Q: A leucine on one of the target's loops lies where several binder side chains converge, beside a helical surface with both nonpolar and charged patches. The target is a DUF1844 domain-containing protein from Micrococcaceae, and the binder is a helical minibinder of 67 residues.

Target sequence: MTDERQAQDVTRMDAPAEIRDIHEVPAVEVITTTAVHVMTAAAVKCGLADSPDARELMDLDEARKLITALAGLVTAAAPEIGSQHAGPLRDGLRSLQLAFREASPFPDAPGKGPGEKFTGPVN

Starting binder: SRQEIFRANLPLMEAIASGEPSDELYEKAMNYFKDRSEEGYEMVKKVRESKTPYDALMLILNFLREQ

This is the structural model for those sequences.
Amino acid sequence: MTDERQAQDVTRMDAPAEIRDIHEVPAVEVITTTAVHVMTAAAVKCGLADSPDARELMDLDEARKLITALAGLVTAAAPEIGSQHAGPLRDGLRSLQLAFREASPFPDAPGKGPGEKFTGPVN
Amino acid sequence: SRQEIFRANLPLMEAIASGEPSDELYEKAMNYFKDRSEEGYEMVKKVRESKTPYDALMLILNFLREQ
Repeated sequence: MTDERQAQDVTRMDAPAEIRDIHEVPAVEVITTTAVHVMTAAAVKCGLADSPDARELMDLDEARKLITALAGLVTAAAPEIGSQHAGPLRDGLRSLQLAFREASPFPDAPGKGPGEKFTGPVN
Repeated sequence: SRQEIFRANLPLMEAIASGEPSDELYEKAMNYFKDRSEEGYEMVKKVRESKTPYDALMLILNFLREQ
């Protein structure tokens, strides 16, 4: 039986961040980094970019797609990764749902906003 | 405000999630918190010292939860 866990742990503990093969990356890490990537893309599309061009980067049709996907991912992942990991992701998702509503000229009815079929209405 | 703090951390979160943040990006994040939040400043220092993108992102996300 190979000691794959030992080799991976030593690399992470003793050296600067290095490229890891995907088979060495725990699922919770893949899910979390993927979710954050979607989250930051959605934030930019909601007009939250930290740049003078923020309004020009806004695209609510695209933001809706990304927020819906994020909500589905986090909802499906939560029982697998546990509340200590899912909680922070849910809070980020909620922030996006609120930002989307604020950016919308004709906000969706409660329960009808992006991702709310997974999360319920956002308050 | 919470949205303002979320916005300030977006470039760092995106860089961590997609690759590798520049030293300039870390310095920008630290400067944002320098006169606003000791906890935020220390959070960014810990993020910069993280061994994996996952550890770094969890630090940021947990900090945002507390705001």

How do the two meet?

A: The binder's first helix runs across that leucine, target Leu48, and on toward Thr40 and His37. Its fourth helix covers target Thr33, Val36, His85 and Pro88. All the structures here, and every statement about binding, come from computation rather than measurement. Each mutant is compared with the reference, the best design up to that point.

Q: What happens with binder Leu61 to Ile, in the fourth helix?

A: The predicted effect is strongly negative. Both side chains rest against target Pro88, so the contacts don't explain it. Isoleucine branches closer to the backbone, which may fit this spot poorly.

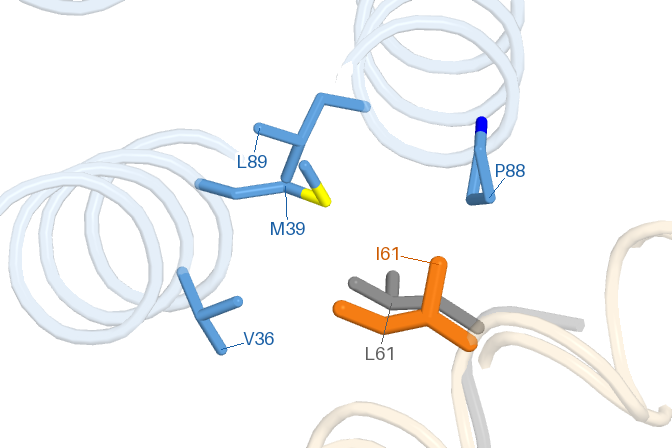
Leu61 to Ile near target Val36 and Pro88, with the old side chain gray, the new one orange and target residues blue. The close-ups each come from a single predicted structure, whose polar contacts are dashed; the text goes by what most predictions agree on, which may be fewer bonds.

Q: And Lys28 to Arg, in the second helix?

A: The computed effect is neutral, so the reference stands. Either positive side chain forms a salt bridge with target Asp50.

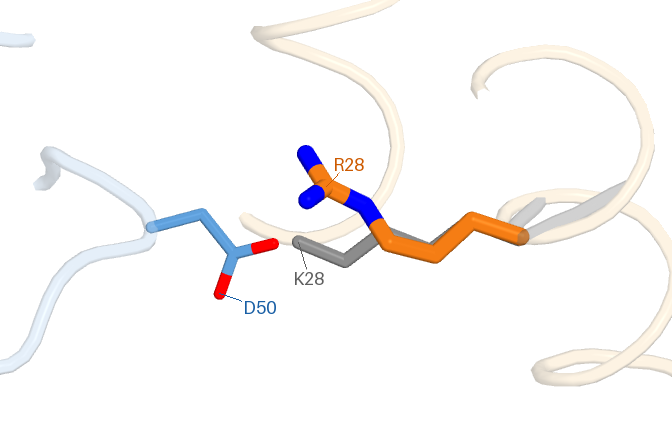
Lys28 to Arg beside target Asp50.

Q: What about Leu61 to Asn?

A: This mutant is far less likely to bind, by the model. Leucine lies against target Pro88, whereas with asparagine the binder cannot be placed reliably. Since isoleucine also fares badly, the position seems to need leucine's shape as well as its nonpolar character.

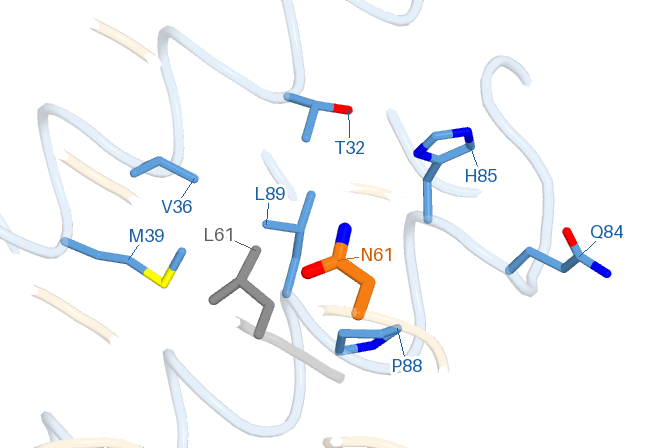
Leu61 to Asn among target Val36, His85 and Pro88.

Q: How do Gln3 to Arg and Asp35 to Glu fare together?

A: They are predicted to stabilize the complex, and this mutant becomes the reference. In the first helix, Arg3 keeps glutamine's contact with target Leu48 and adds a salt bridge to Glu102. Binder position 35, in a loop, stays clear of the target. The new bridge is the likelier cause, though neither replacement is tested alone.

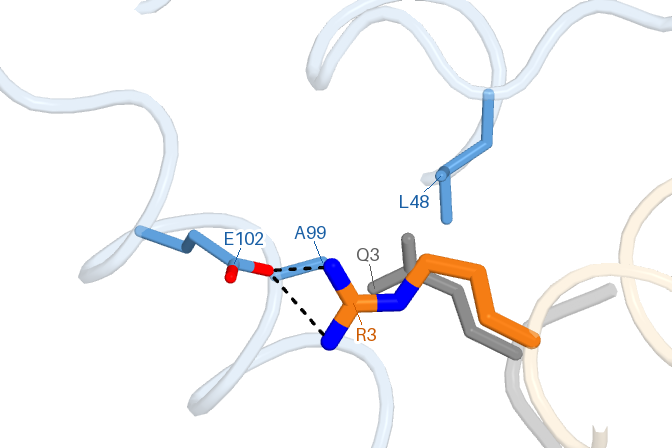
Gln3 to Arg with target Leu48, Ala99 and Glu102.

Q: What does Arg65 to Glu do, near the end of the fourth helix?

A: It is computed to be favorable and is carried forward. Arg65 touches target Gly87 and Pro88 and forms a salt bridge with Asp91. Glutamate gives up that bridge while staying against Pro88 and Asp91. Binder Arg2 now pairs with Asp91 instead and hydrogen-bonds to target Ser95, while Arg3 reaches target Ala99 and Leu61 leaves Pro88. Perhaps the two arginines compete for one aspartate, and Arg2 makes the more useful partner.

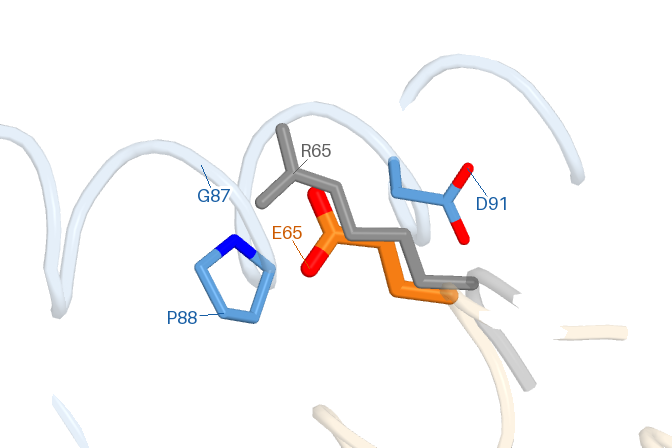
Arg65 to Glu beside target Gly87, Pro88 and Asp91.

Q: Take Arg2 to Ile with Arg7 to Glu, both in the first helix.

A: The pair is predicted to destabilize the complex severely. Ile2 loses arginine's links to target Asp91 and Ser95. Arg7 lies along target Leu48, Ala49 and Asp50 and hydrogen-bonds to the Ala49 backbone, but Glu7 retains only Leu48. Binder Glu65 also ends up near the like charge of Asp91. Either replacement could be responsible.

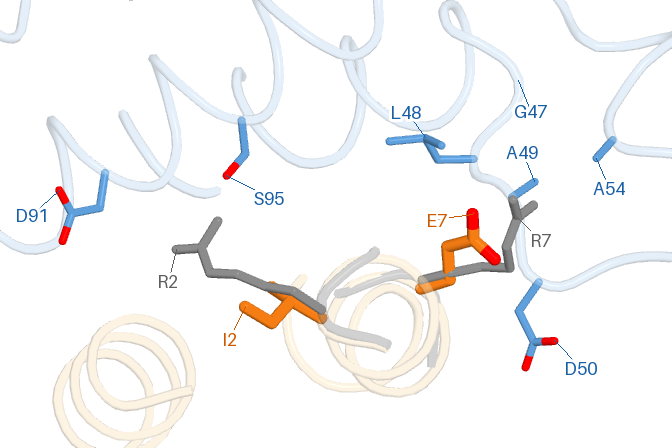
Arg2 to Ile and Arg7 to Glu, with target Leu48, Ala49, Asp50, Asp91 and Ser95.

Q: And Arg7 to Glu with Leu64 to Val?

A: Again the predicted effect is strongly negative. Glu7 holds only target Leu48, and Arg2's hydrogen bond to target Ser95 disappears. Position 64, in the fourth helix, just grazes target Asp91 with either side chain. Suspicion falls on putting an acid near target Asp50, but Glu7 is never tested alone.

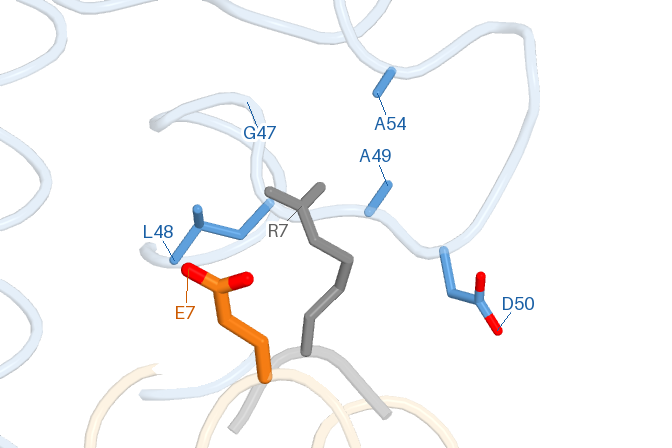
Arg7 to Glu beside target Leu48, Ala49 and Asp50.

Q: What of Asn31 to Asp, in the second helix?

A: The model finds it about as likely to bind, and it is not kept. Neither residue has a lasting contact with the target, which probably explains why the added charge is tolerated.

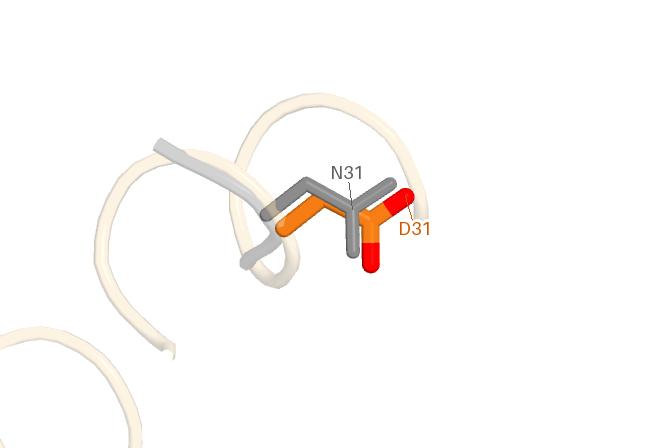
Asn31 to Asp, with no target residue close enough to be drawn.

Q: Pro11 to Gly, in the first helix?

A: That is computed to be neutral, leaving the reference unchanged. Proline's contact with target Asp50 goes, as does binder Met13's with target Val36. Neither seems essential here.

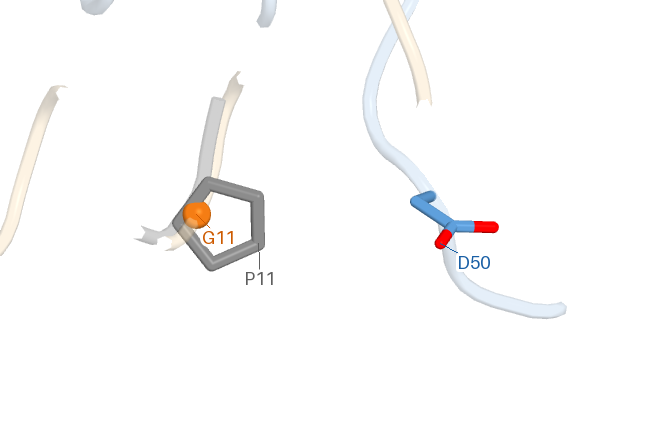
Pro11 to Gly near target Asp50.

Q: What follows from Arg2 to Met?

A: It is computed to be highly unfavorable. Methionine is long but uncharged, and merely brushes target Ser95, losing the hydrogen bond there and the bridge to Asp91. Binder Tyr54 and Met58 also loosen from target His85. This single replacement shows that Arg2 matters in the predictions, probably through its polar contacts, despite the like charge of target Arg94 nearby.

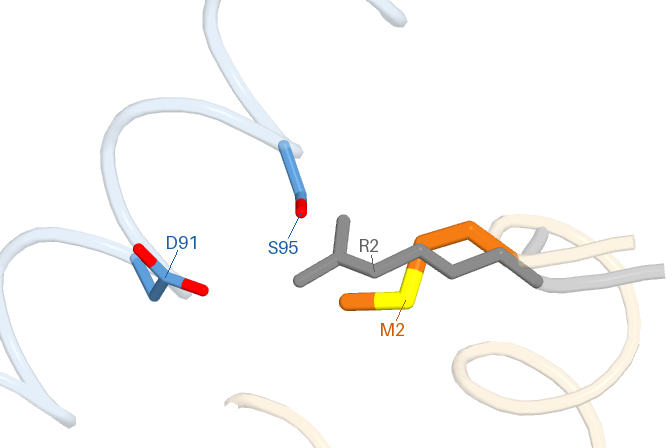
Arg2 to Met with target Asp91 and Ser95.

Q: How about Leu57 to Arg, in the fourth helix?

A: Binding becomes far less likely, by the model. Leucine nestles against target Thr33 and Val36, and with arginine no dependable arrangement of the complex emerges. A long, charged side chain presumably suits this uncharged patch poorly.

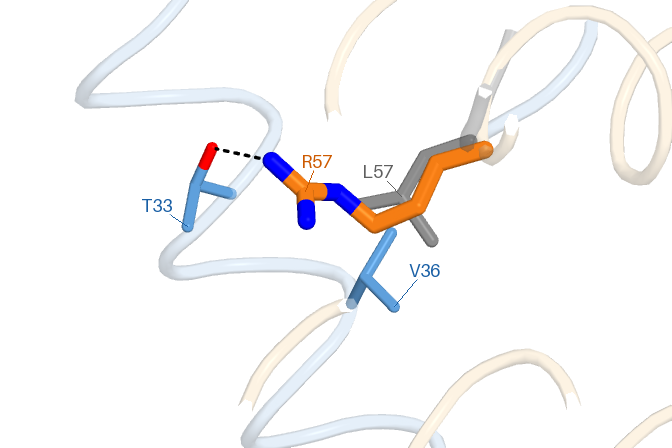
Leu57 to Arg against target Thr33 and Val36.

Q: And Lys28 to Pro?

A: The predicted effect is negative. The salt bridge to target Asp50 vanishes, and a new hydrogen bond from binder Arg7 to the target Leu48 backbone does not make up for it. Arginine's tolerance here suggests that charge helps, although proline may also distort the helix.

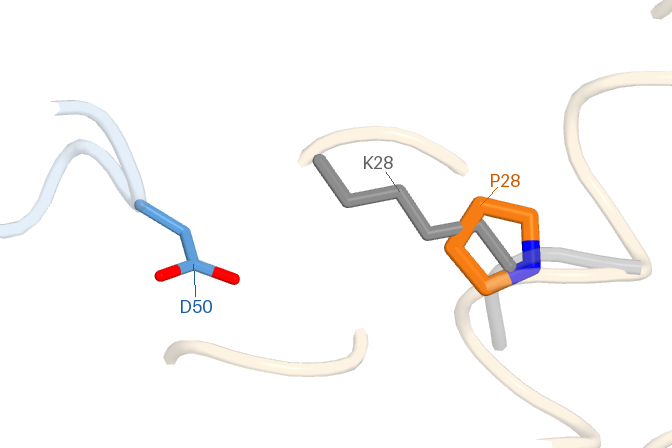
Lys28 to Pro near target Asp50.

Q: What does Leu57 to Lys give?

A: It is predicted to destabilize the complex greatly. Leucine's fit against target Thr33 and Val36 again gives way to an uncertain placement of the binder. Both positive residues fare alike, consistent with the cost of burying a charge.

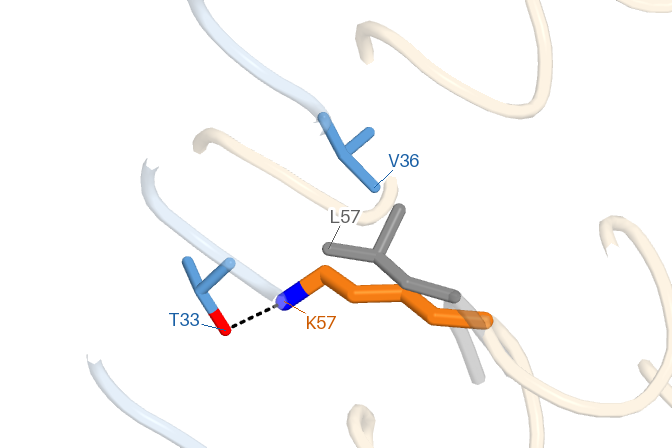
Leu57 to Lys against target Thr33 and Val36.

Q: Consider Phe6 to Ala with Glu65 to Asp.

A: Together they are computed to be unfavorable. Phe6, in the first helix, fills the nonpolar space among target Met39, Leu48 and Leu96, which alanine cannot reach. Asp65 still touches target Pro88 but sits close to the like charge of Asp91, and Arg2's bridge to that aspartate is lost. Both replacements plausibly contribute, and their shares cannot be separated.

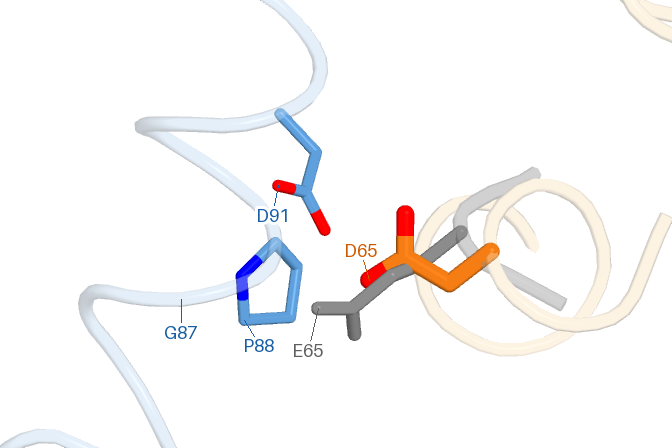
Glu65 to Asp beside target Gly87, Pro88 and Asp91.

Q: What about Asn9 to Leu, in the first helix?

A: This mutant is more likely to bind, by the model, and becomes the reference. Neither side chain engages the target, but binder Phe6 gains a contact with target Ala43. Leucine favors a helix more than asparagine does, so it may act indirectly by steadying this part of the binder.

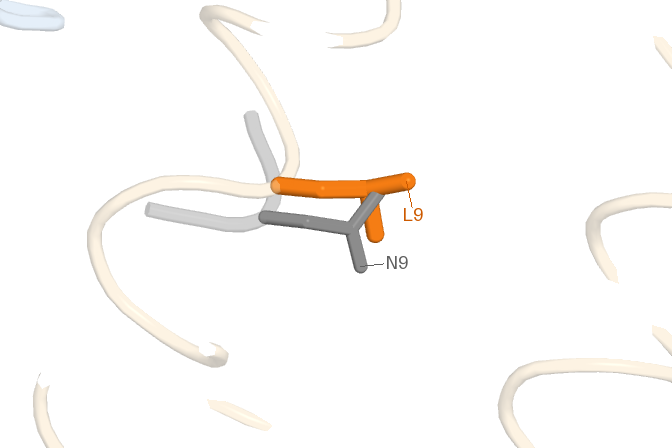
Asn9 to Leu, with no target residue near enough to be drawn.

Q: And its neighbors, Ala8 to Met with Leu10 to Tyr?

A: Their predicted effect is sharply negative. Position 8 only skims target Asp50 before and after. Leu10 sits against target Thr40, Ala43 and Leu48, and tyrosine additionally reaches Val44 and Ala49. Meanwhile binder Pro11 leaves target Asp50 and Leu61 leaves target Val36. The larger ring may wedge the proteins out of alignment, though Met8 cannot be excluded.

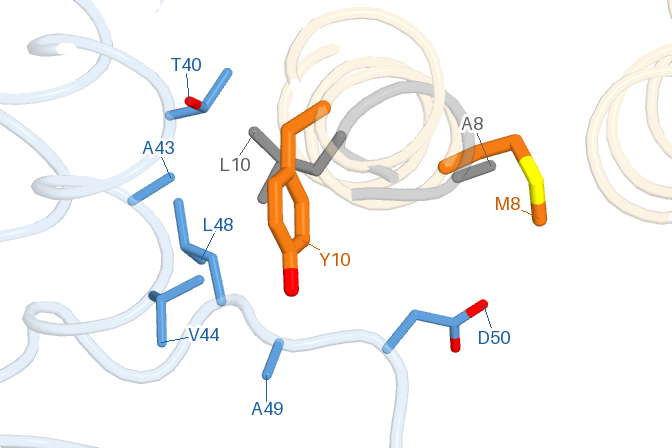
Ala8 to Met and Leu10 to Tyr, with target Thr40, Ala43, Val44, Leu48 and Asp50.

Q: How do Ile16 to Glu and Gly19 to Ala turn out?

A: They are predicted to leave the complex about as stable, and are not carried forward. These binder positions, in the first helix and the following loop, make no persistent contact with the target before or after.

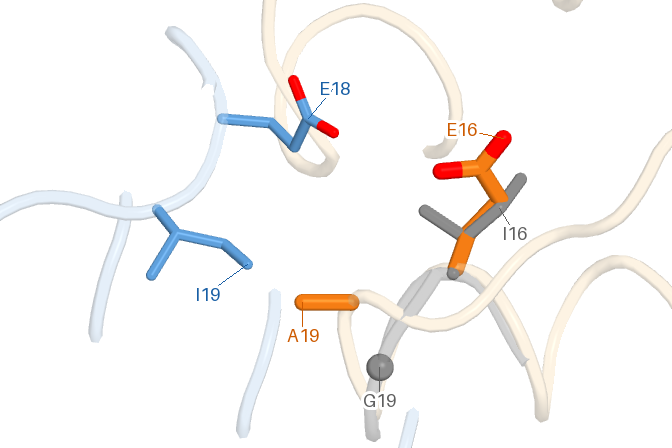
Ile16 to Glu and Gly19 to Ala, with target Glu18 and Ile19.

Q: What happens with Glu65 to Gly?

A: The replacement is computed to be unfavorable. Glycine loses target Pro88 and scarcely reaches Asp91, and Arg2's salt bridge breaks. New hydrogen bonds from binder Glu14 to target His37 and Thr40 do not compensate. So removing Arg65 is apparently not the whole story: glutamate may help position Arg2 or support the helix, in a way that glycine, and perhaps the shorter aspartate, cannot.

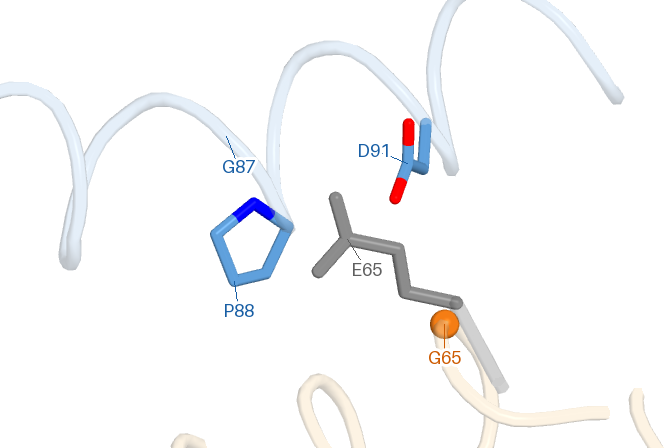
Glu65 to Gly beside target Gly87, Pro88 and Asp91.

Q: And Arg3 to Tyr with Leu64 to Lys?

A: This mutant is less likely to bind, by the model. Tyr3 keeps target Leu48 and Ala99, but trades the Glu102 salt bridge for hydrogen bonds to Glu102 and the Ala99 backbone. Lys64 forms a bridge to target Asp91, which leucine only grazes, while Arg2 loses its own. Binder Met58 and Leu61 also slip from target His85 and Val36. Competition for Asp91 would fit, although either replacement may be the cause.

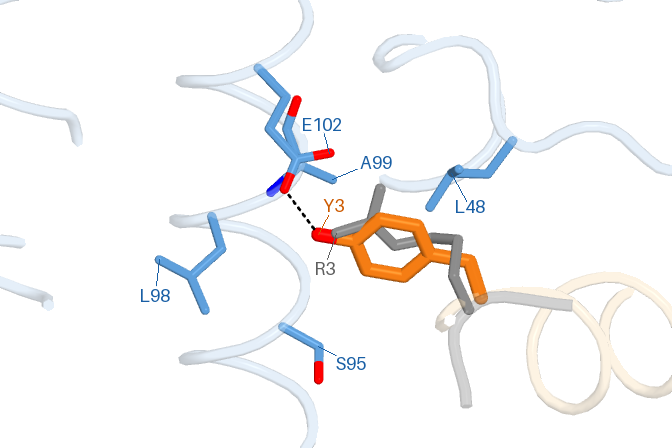
Arg3 to Tyr with target Leu48, Ala99 and Glu102.

Q: Which design comes out best overall?

A: The one combining Gln3 to Arg, Asn9 to Leu, Asp35 to Glu and Arg65 to Glu. It is far more likely to bind than the starting design, by the model, and its interface is predicted with confidence.

Final binder: SRREIFRALLPLMEAIASGEPSDELYEKAMNYFKERSEEGYEMVKKVRESKTPYDALMLILNFLEEQ

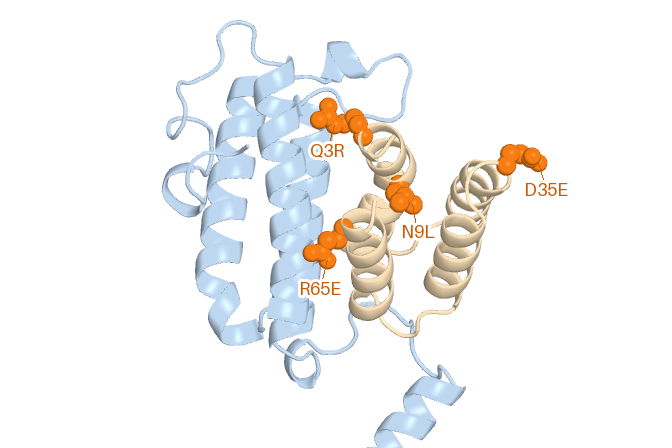
The whole final complex, with the target pale blue, the binder pale orange and the side chains that differ from the start as orange spheres.

Q: What does this target want from a binder?

A: The predictions favor a closely fitted nonpolar center with positive charges around it. Leucines at binder positions 57 and 61 cover the patch around target Val36. Phe6 and Leu10 meet target Ala43 and Leu48, though the evidence for them comes from paired replacements. Binder Tyr54 and Met58 rest on target His85, but are untested.

At the edges, the predictions favor Arg2 for target Asp91 and lysine or arginine at position 28 for target Asp50. With less certainty, they favor Arg3 for target Glu102 and Arg7 along the Leu48 loop. Glu65 and Leu9 appear to help indirectly.

They disfavor a positive charge at position 57, isoleucine or asparagine at 61, an uncharged residue at 2, proline at 28 and glycine at 65. An acid at 7, extra bulk at 10 and a rival to Arg2 for Asp91 are probably best avoided too.